Mutating a minibinder against a bacterial acetyltransferase

The target was the [ribosomal protein bS18]-alanine N-acetyltransferase from Clostridia.

Target sequence: MQPEDVPAVAALEAACFSEPWSEQAFLDALKQPEALMMAAIGMGNNPMGYCGIYLSADEGEITNVAVRPDHRKKGIADAILTDVLSESQKRGARTIYLEVRESNLPAQKLYEKHGFVSCGIRKNFYRKPTEHAIVMSCDLTRRISE

Starting binder sequence: SLSVRERVQLLFQEEFAEIREEVKGMGEAEELALDVLRSYRRKERRLVGSAKDDNEEKVEEAKEILENLRELVAEIAEEVAEKNQ

A model of the two together, with the target as the first chain:
Amino acid sequence: MQPEDVPAVAALEAACFSEPWSEQAFLDALKQPEALMMAAIGMGNNPMGYCGIYLSADEGEITNVAVRPDHRKKGIADAILTDVLSESQKRGARTIYLEVRESNLPAQKLYEKHGFVSCGIRKNFYRKPTEHAIVMSCDLTRRISE
Amino acid sequence: SLSVRERVQLLFQEEFAEIREEVKGMGEAEELALDVLRSYRRKERRLVGSAKDDNEEKVEEAKEILENLRELVAEIAEEVAEKNQ
């Protein structure tokens, strides 16, 4: 993700989330060495999806995976997630964590496809509406390297 | 003076440090509480990223989030103690 991508990515963020990050927040994250921001860019410099992750020591925490509604079911989320996990492993991460709404079964299935397993619940973690989060983790040390 | 974002970050950092000290040496309860703190670091990042410099309500929202964290940590300690009797 490059600074010129930020306005479009921030618009995608606002379309996907009730309390979106600002453009300035994305710009600030791009300056942080622990932040890894990946975007799938289409024609005309149009972001089709993005994923952000924060790496600390041998762990990582996915902030979001977002795909444009009109580009879902075209493997964009799978491609972004594959690349983010591969890059995280190259940077020394052994375990990646995320939280997902209990009701968001499509996202949970996507994560399971990529090696995430349920490892906990956070009561009332989400608001508007209030909902539990499922915590999932991926063990990158079990991935087959080439 | 500290920005709204810096004040939110400090609230989380201080609360995380207090919880880490309080659960120290509690065995399984410590492990579970530390795992919860990792999830709440994500909430910290989301809140800081959505905060604007003049948005004082984000400080109050941080306090509400941290109250929920305290409730969850207390429930973990209680449940672990009951299972180990």
């Amino acid at each position: 993700m490059q600074p010129e991508d930020v306005p479009a990515v921030a618009a995608l963020e606002a379309a996907c989330f009730s309390e979106p990050w600002s453009e300035q927040a994305f710009l600030d994250a791009l300056k942080q060495p622990e932040a890894l921001m990946m975007a799938a860019i289409g024609m005309g410099n149009n972001p089709m999806g993005y994923c952000g992750i924060y790496l600390s020591a041998d762990e990582g925490e996915i902030t979001n995976v977002a795909v444009r509604p009109d580009h879902r079911k075209k493997g964009i989320a799978d491609a972004i997630l594959t690349d983010v996990l591969s890059e995280s492993q190259k940077r020394g991460a052994r375990t990646i964590y995320l939280e997902v709404r209990e009701s968001n079964l499509p996202a949970q299935k996507l994560y399971e496809k990529h090696g995430f397993v349920s490892c906990g619940i956070r009561k009332n973690f989400y608001r508007k509406p209030t909902e539990h989060a499922i915590v999932m983790s991926c063990d990158l040390t079990r991935r087959i390297s080439e | 003076s500290l920005s709204v974002r810096e004040r939110v970050q400090l609230l989380f950092q201080e609360e995380f440090a207090e919880i880490r000290e309080e659960v120290k040496g509690m065995g399984e309860a410590e492990e579970l509480a530390l795992d919860v703190l990792r999830s709440y670091r994500r909430k910290e990042r989301r809140l800081v990223g959505s905060a604007k410099d003049d948005n004082e309500e984000k400080v109050e929202e941080a306090k509400e989030i941290l109250e929920n964290l305290r409730e969850l940590v207390a429930e973990i300690a209680e449940e672990v103690a009951e299972k180990n009797q």

Every structure and outcome here was computed, and none was measured.

The first design combined Arg38His/Arg45Glu in the binder's second helix. Arg38 had packed against the target's Glu61 and Tyr97, close to the like charge of its Arg122. Arg45 had formed a salt bridge with target Glu61, rested on Tyr54 and made a backbone hydrogen bond to Trp21. Predicted affinity fell sharply. The model could not place the binder reliably, and neither mutation could be blamed individually.

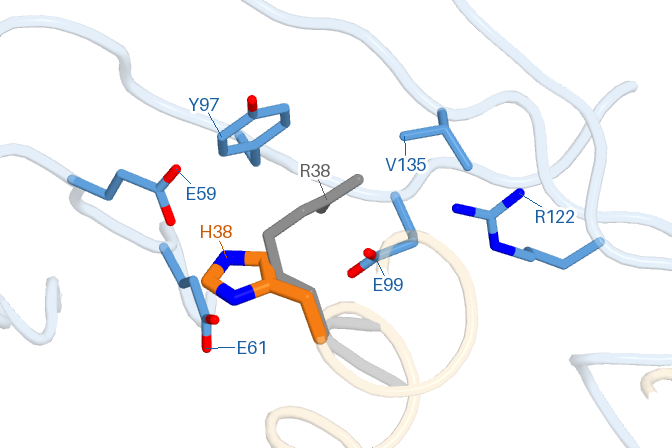
Arg38His laid onto the earlier pose near target Glu61, Tyr97 and Arg122, with the old side chain gray, the new one orange and target residues blue. Here and below, any dashes link polar atoms that lie close in one sampled model; the discussion ignores those that don't recur across predictions.

Arg45Met alone put an uncharged side chain in place of the arginine that had paired with target Glu61. The modelled interaction got weaker than in the starting design. Methionine packed against the target's Tyr54 and Thr63 but lost the salt bridge and the bond to Trp21. Farther away, binder Glu64 lost its salt bridge to target Arg127. These scattered changes did not single out a cause.

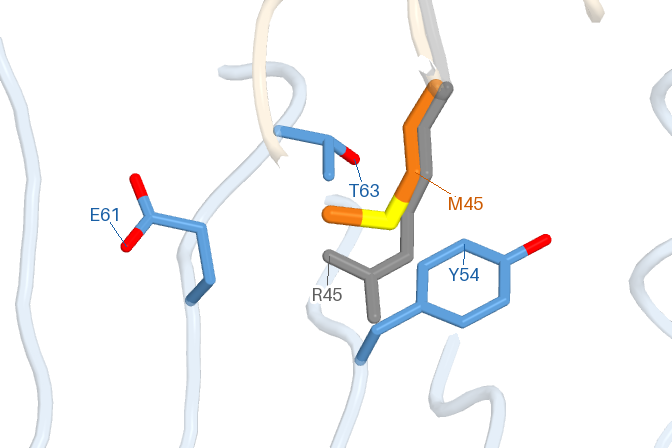
Arg45Met beside target Tyr54, Glu61 and Thr63.

Tyr40Ala removed a second-helix aromatic ring that had lain against Phe125, in a target loop. This design was inferior to the start by the score. Alanine scarcely reached Phe125, and binder Arg42 lost hydrogen bonds to the backbone of target Ile62 and Thr63. The likeliest cost was the lost packing, since a methyl group covers little of a phenyl ring.

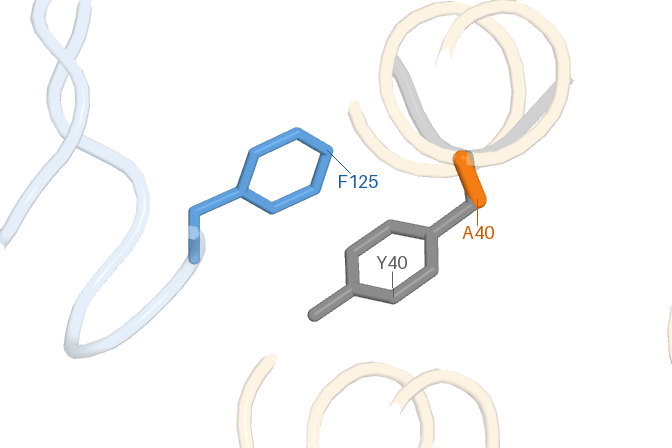
Tyr40Ala beside target Phe125.

Arg45Glu, now by itself, reversed the charge facing target Glu61 and Tyr54. Predicted affinity stayed about level. The glutamate only grazed the target, while binder Arg38 formed a salt bridge with target Glu61, perhaps compensating. The arginine at 45 was therefore not indispensable, and the first design's collapse probably involved Arg38His, alone or in combination.

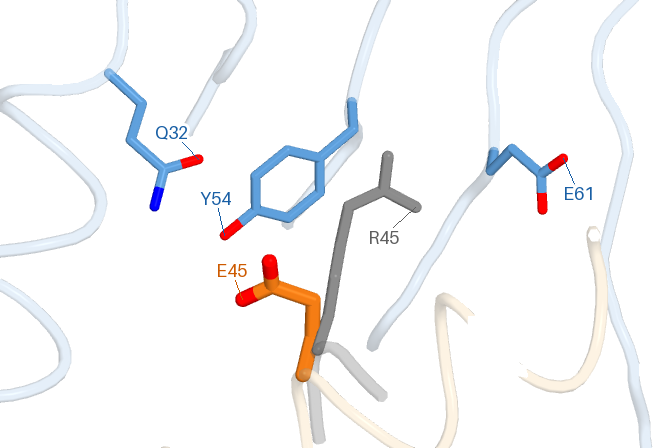
Arg45Glu near target Gln32, Tyr54 and Glu61.

Arg41Tyr changed a second-helix residue that had only brushed target Glu61. By the model, the binder was about as likely to bind as before. Tyrosine made similarly slight contact, so little seemed to be gained or lost at this position.

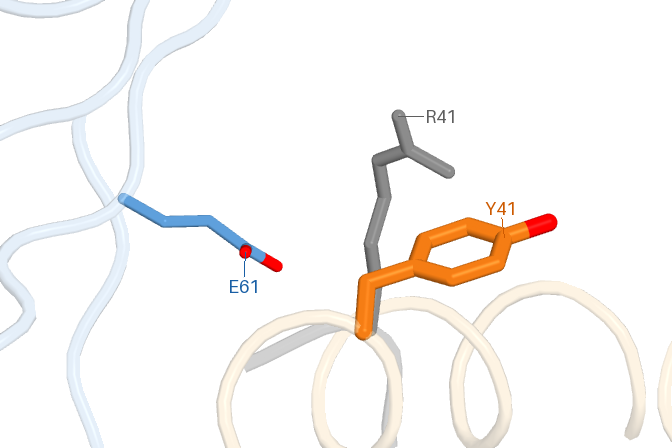
Arg41Tyr near target Glu61.

In the third helix, Lys58Arg replaced a lysine that had formed a salt bridge with Glu19, in a target loop. The modelled interaction was essentially unchanged. Arginine kept the bridge and added some packing, suggesting that either positive residue would serve. Binder Arg42 lost the same backbone bonds as with Tyr40Ala, so those bonds were unlikely to explain that earlier decline.

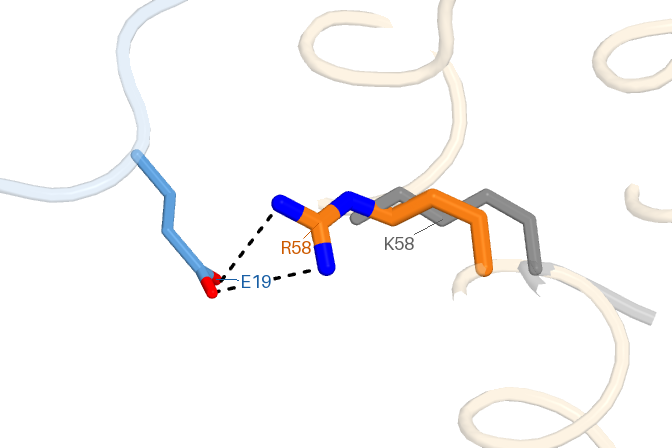
Lys58Arg beside target Glu19.

Arg38Glu put a negative charge where arginine had packed on the target's Glu61 and Tyr97, near Arg122. This design was far less likely to bind, by the model, and no reliable pose emerged. Although glutamate might have paired with Arg122, the target's acidic Glu59, Glu61 and Glu99 also lay nearby. Together with the histidine design, this suggested that the site favored a long, positive side chain.

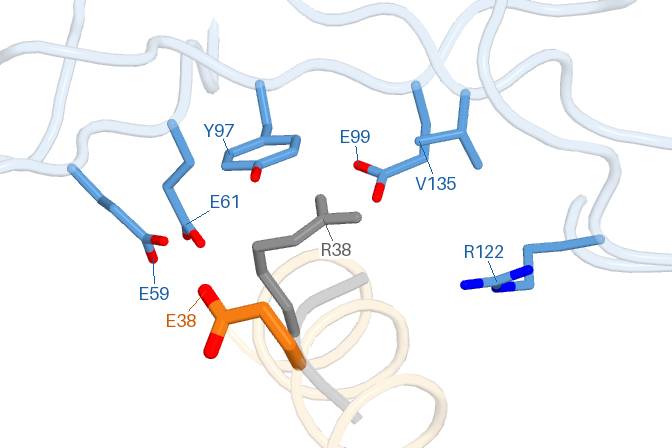
Arg38Glu among target Glu59, Glu61, Tyr97, Glu99, Arg122 and Val135.

Lys43Leu altered a second-helix lysine that had packed on target Phe125 and hydrogen-bonded to its backbone. Predicted affinity rose, and this became the best design so far. Leucine kept the packing without the hydrogen bond, and binder Glu61 gained packing and a salt bridge with target Arg127. A hydrophobic side chain plausibly suited the phenyl ring better, and removing a positive charge may have eased the approach to Arg127.

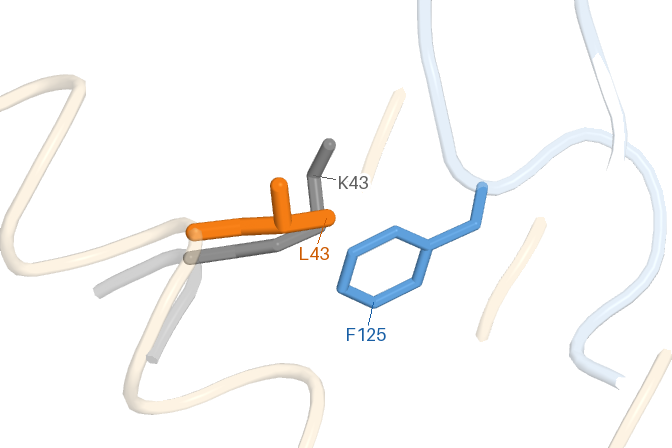
Lys43Leu beside target Phe125.

Arg5Lys/Glu44Lys was built on that design. Arg5, in the first helix, had hydrogen-bonded to target Ser22, whereas Glu44, in the second, had no lasting contact with the target. The pair was superior by the score, and both mutations were carried forward. Lys5 hardly reached Ser22 and Lys44 made no persistent contact, but binder Asn68 gained a hydrogen bond to the backbone of target Asn124. The mutated residues' own contacts did not explain the gain, and neither could be credited alone.

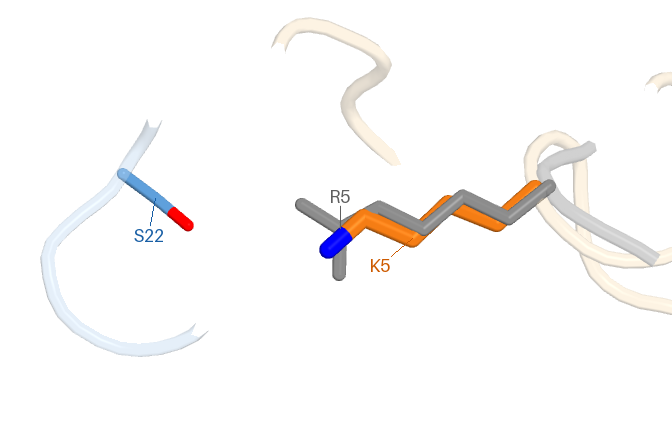
Arg5Lys near target Ser22.

Ile65Trp enlarged a third-helix residue that had packed against target Arg127. The modelled interaction got much weaker than in the best design so far. Tryptophan still touched Arg127, but binder Glu61 and Glu64 both lost their salt bridges to it. The bulky indole may have crowded the arginine away from its partners.

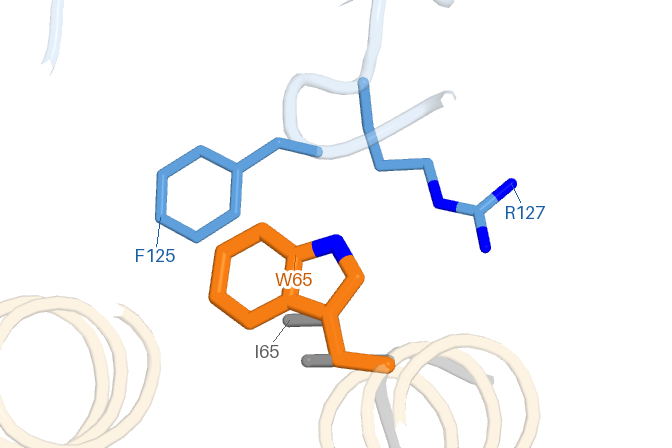
Ile65Trp beside target Phe125 and Arg127.

Glu64Lys reversed the charge of a binder residue that had packed on target Arg127 and formed one of those bridges. Predicted affinity hardly moved, and the mutation was not kept. Lysine still packed there despite the like charge. This bridge appeared dispensable, possibly because binder Glu61 still paired with the arginine.

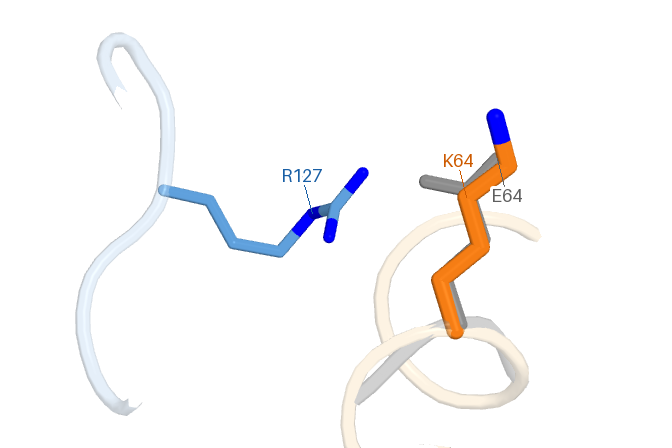
Glu64Lys beside target Arg127.

Glu64Leu replaced the same partner of target Arg127 with a hydrophobic residue. It was on a par with the best design so far by the score. Leucine retained the packing without the bridge. Negative, positive and neutral side chains had all fared alike, so charge seemed to matter little here.

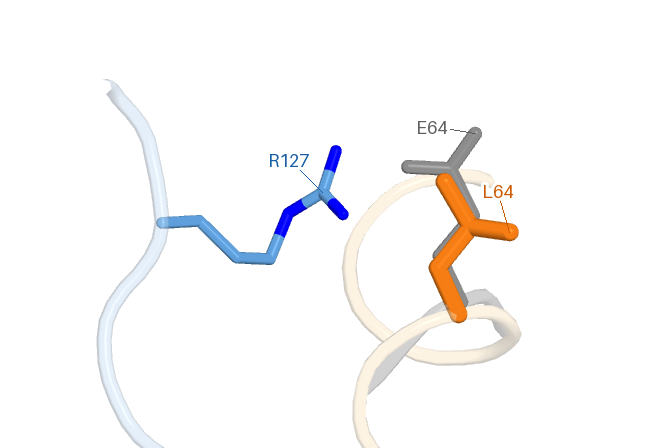
Glu64Leu beside target Arg127.

Glu61Asp shortened the binder's other acidic partner of target Arg127, a third-helix residue that also lay near the like charge of target Glu19. The modelled interaction got stronger, making this the best design so far. Aspartate kept the packing and salt bridge with Arg127 and remained near Glu19. Binder Gly49 and Ala51 gained contacts with target Ser22 and Pro20, including backbone hydrogen bonds, while binder Ser50 and Lys58 lost theirs with Glu19. The shorter side chain may have let the binder settle differently against this loop.

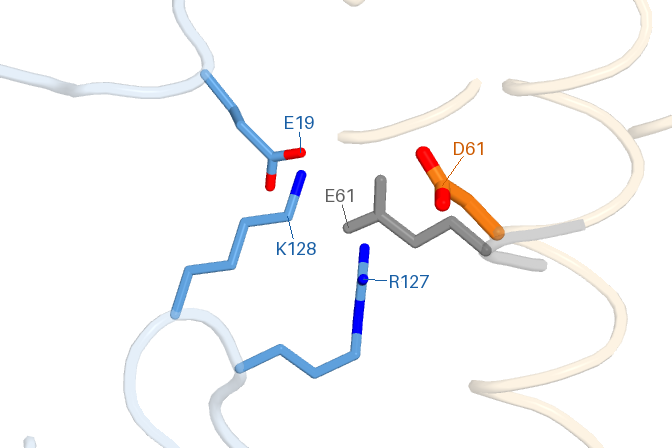
Glu61Asp among target Glu19, Arg127 and Lys128.

Leu72Asn made a third-helix residue polar where it had packed on target Lys123. By the model, binding was about as likely as for the best design so far, which kept its place. Asparagine packed on target Arg122 and Lys123 and hydrogen-bonded to the latter's backbone, apparently an adequate substitute. The recently gained Gly49 and Ala51 contacts disappeared, casting doubt on whether they explained the benefit of Glu61Asp.

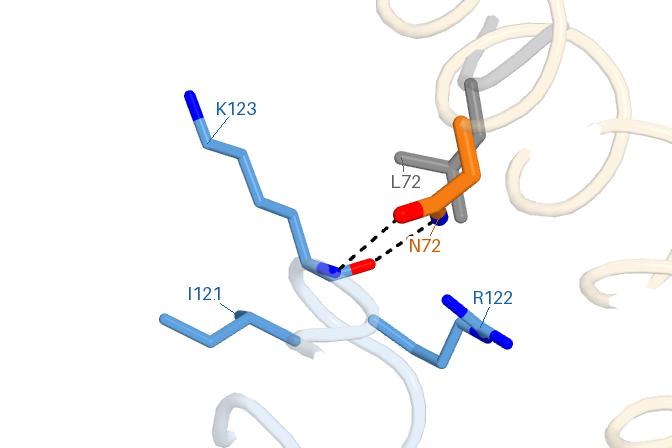
Leu72Asn beside target Ile121, Arg122 and Lys123.

Leu72Asp placed an acid at the same packing contact with target Lys123. Predicted affinity fell. Aspartate formed no salt bridge and made only glancing contact with the lysine. The Gly49 and Ala51 contacts vanished here too, so the difference from asparagine more probably lay in the lost contact with Lys123. An opposite charge nearby did not guarantee a pairing.

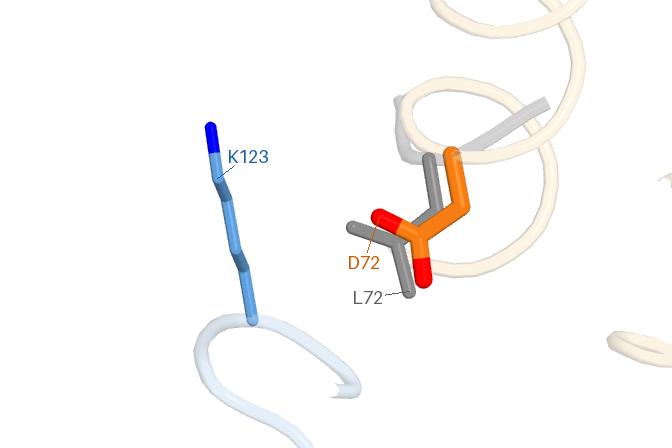
Leu72Asp near target Lys123.

Asn68Ile replaced a third-helix asparagine that had packed on target Asn124 and hydrogen-bonded to the backbone of Lys123 and Asn124. The design was far inferior by the score. Isoleucine kept the packing but could not make the hydrogen bonds, which probably left polar groups on the target loop covered without partners.

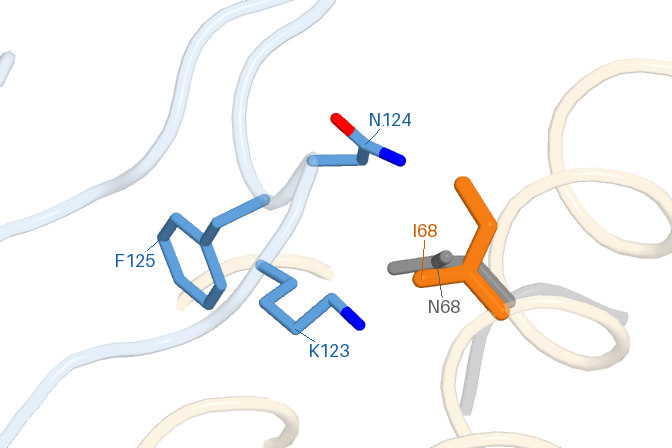
Asn68Ile beside target Lys123, Asn124 and Phe125.

The best design overall carried Arg5Lys/Lys43Leu/Glu44Lys/Glu61Asp. Its predicted affinity was far above that of the start, and its interface was modelled with confidence.

Final binder sequence: SLSVKERVQLLFQEEFAEIREEVKGMGEAEELALDVLRSYRRLKRRLVGSAKDDNEEKVEDAKEILENLRELVAEIAEEVAEKNQ

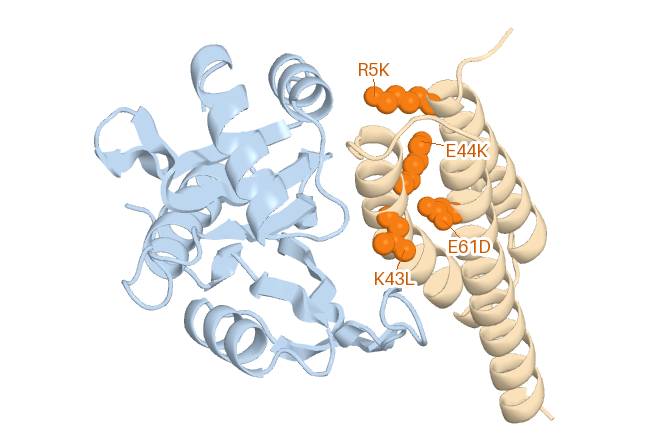
The final complex, with the target pale blue, the binder pale orange and the side chains that differ from the start as orange spheres.

The predictions favored a binder that held the target's stretch from Arg122 to Arg127 with two helices and matched its changing chemistry. Target Phe125 suited hydrophobic cover from binder Tyr40 and Leu43. The backbone of target Lys123 and Asn124 called for a hydrogen-bonding side chain such as binder Asn68, while position 72 could be leucine or asparagine, both of which stayed against Lys123. Target Arg127 was best served by a short acid at binder position 61, with the modestly sized Ile65 alongside.

On the target's strands, the predictions favored keeping binder Arg38 against Glu61 and Tyr97. Binder Asp35, Ser39, Arg42, Arg46 and Glu75 also made polar contacts in the final model, although no mutation tested them. Binder positions 41, 58 and 64 tolerated the substitutions tried, and position 45 accepted glutamate but fared worse with methionine. The changes to avoid, by the model, were an acid or probably histidine at 38, loss of the ring at 40, a bulky aromatic at 65, a hydrophobic replacement at 68 and aspartate at 72.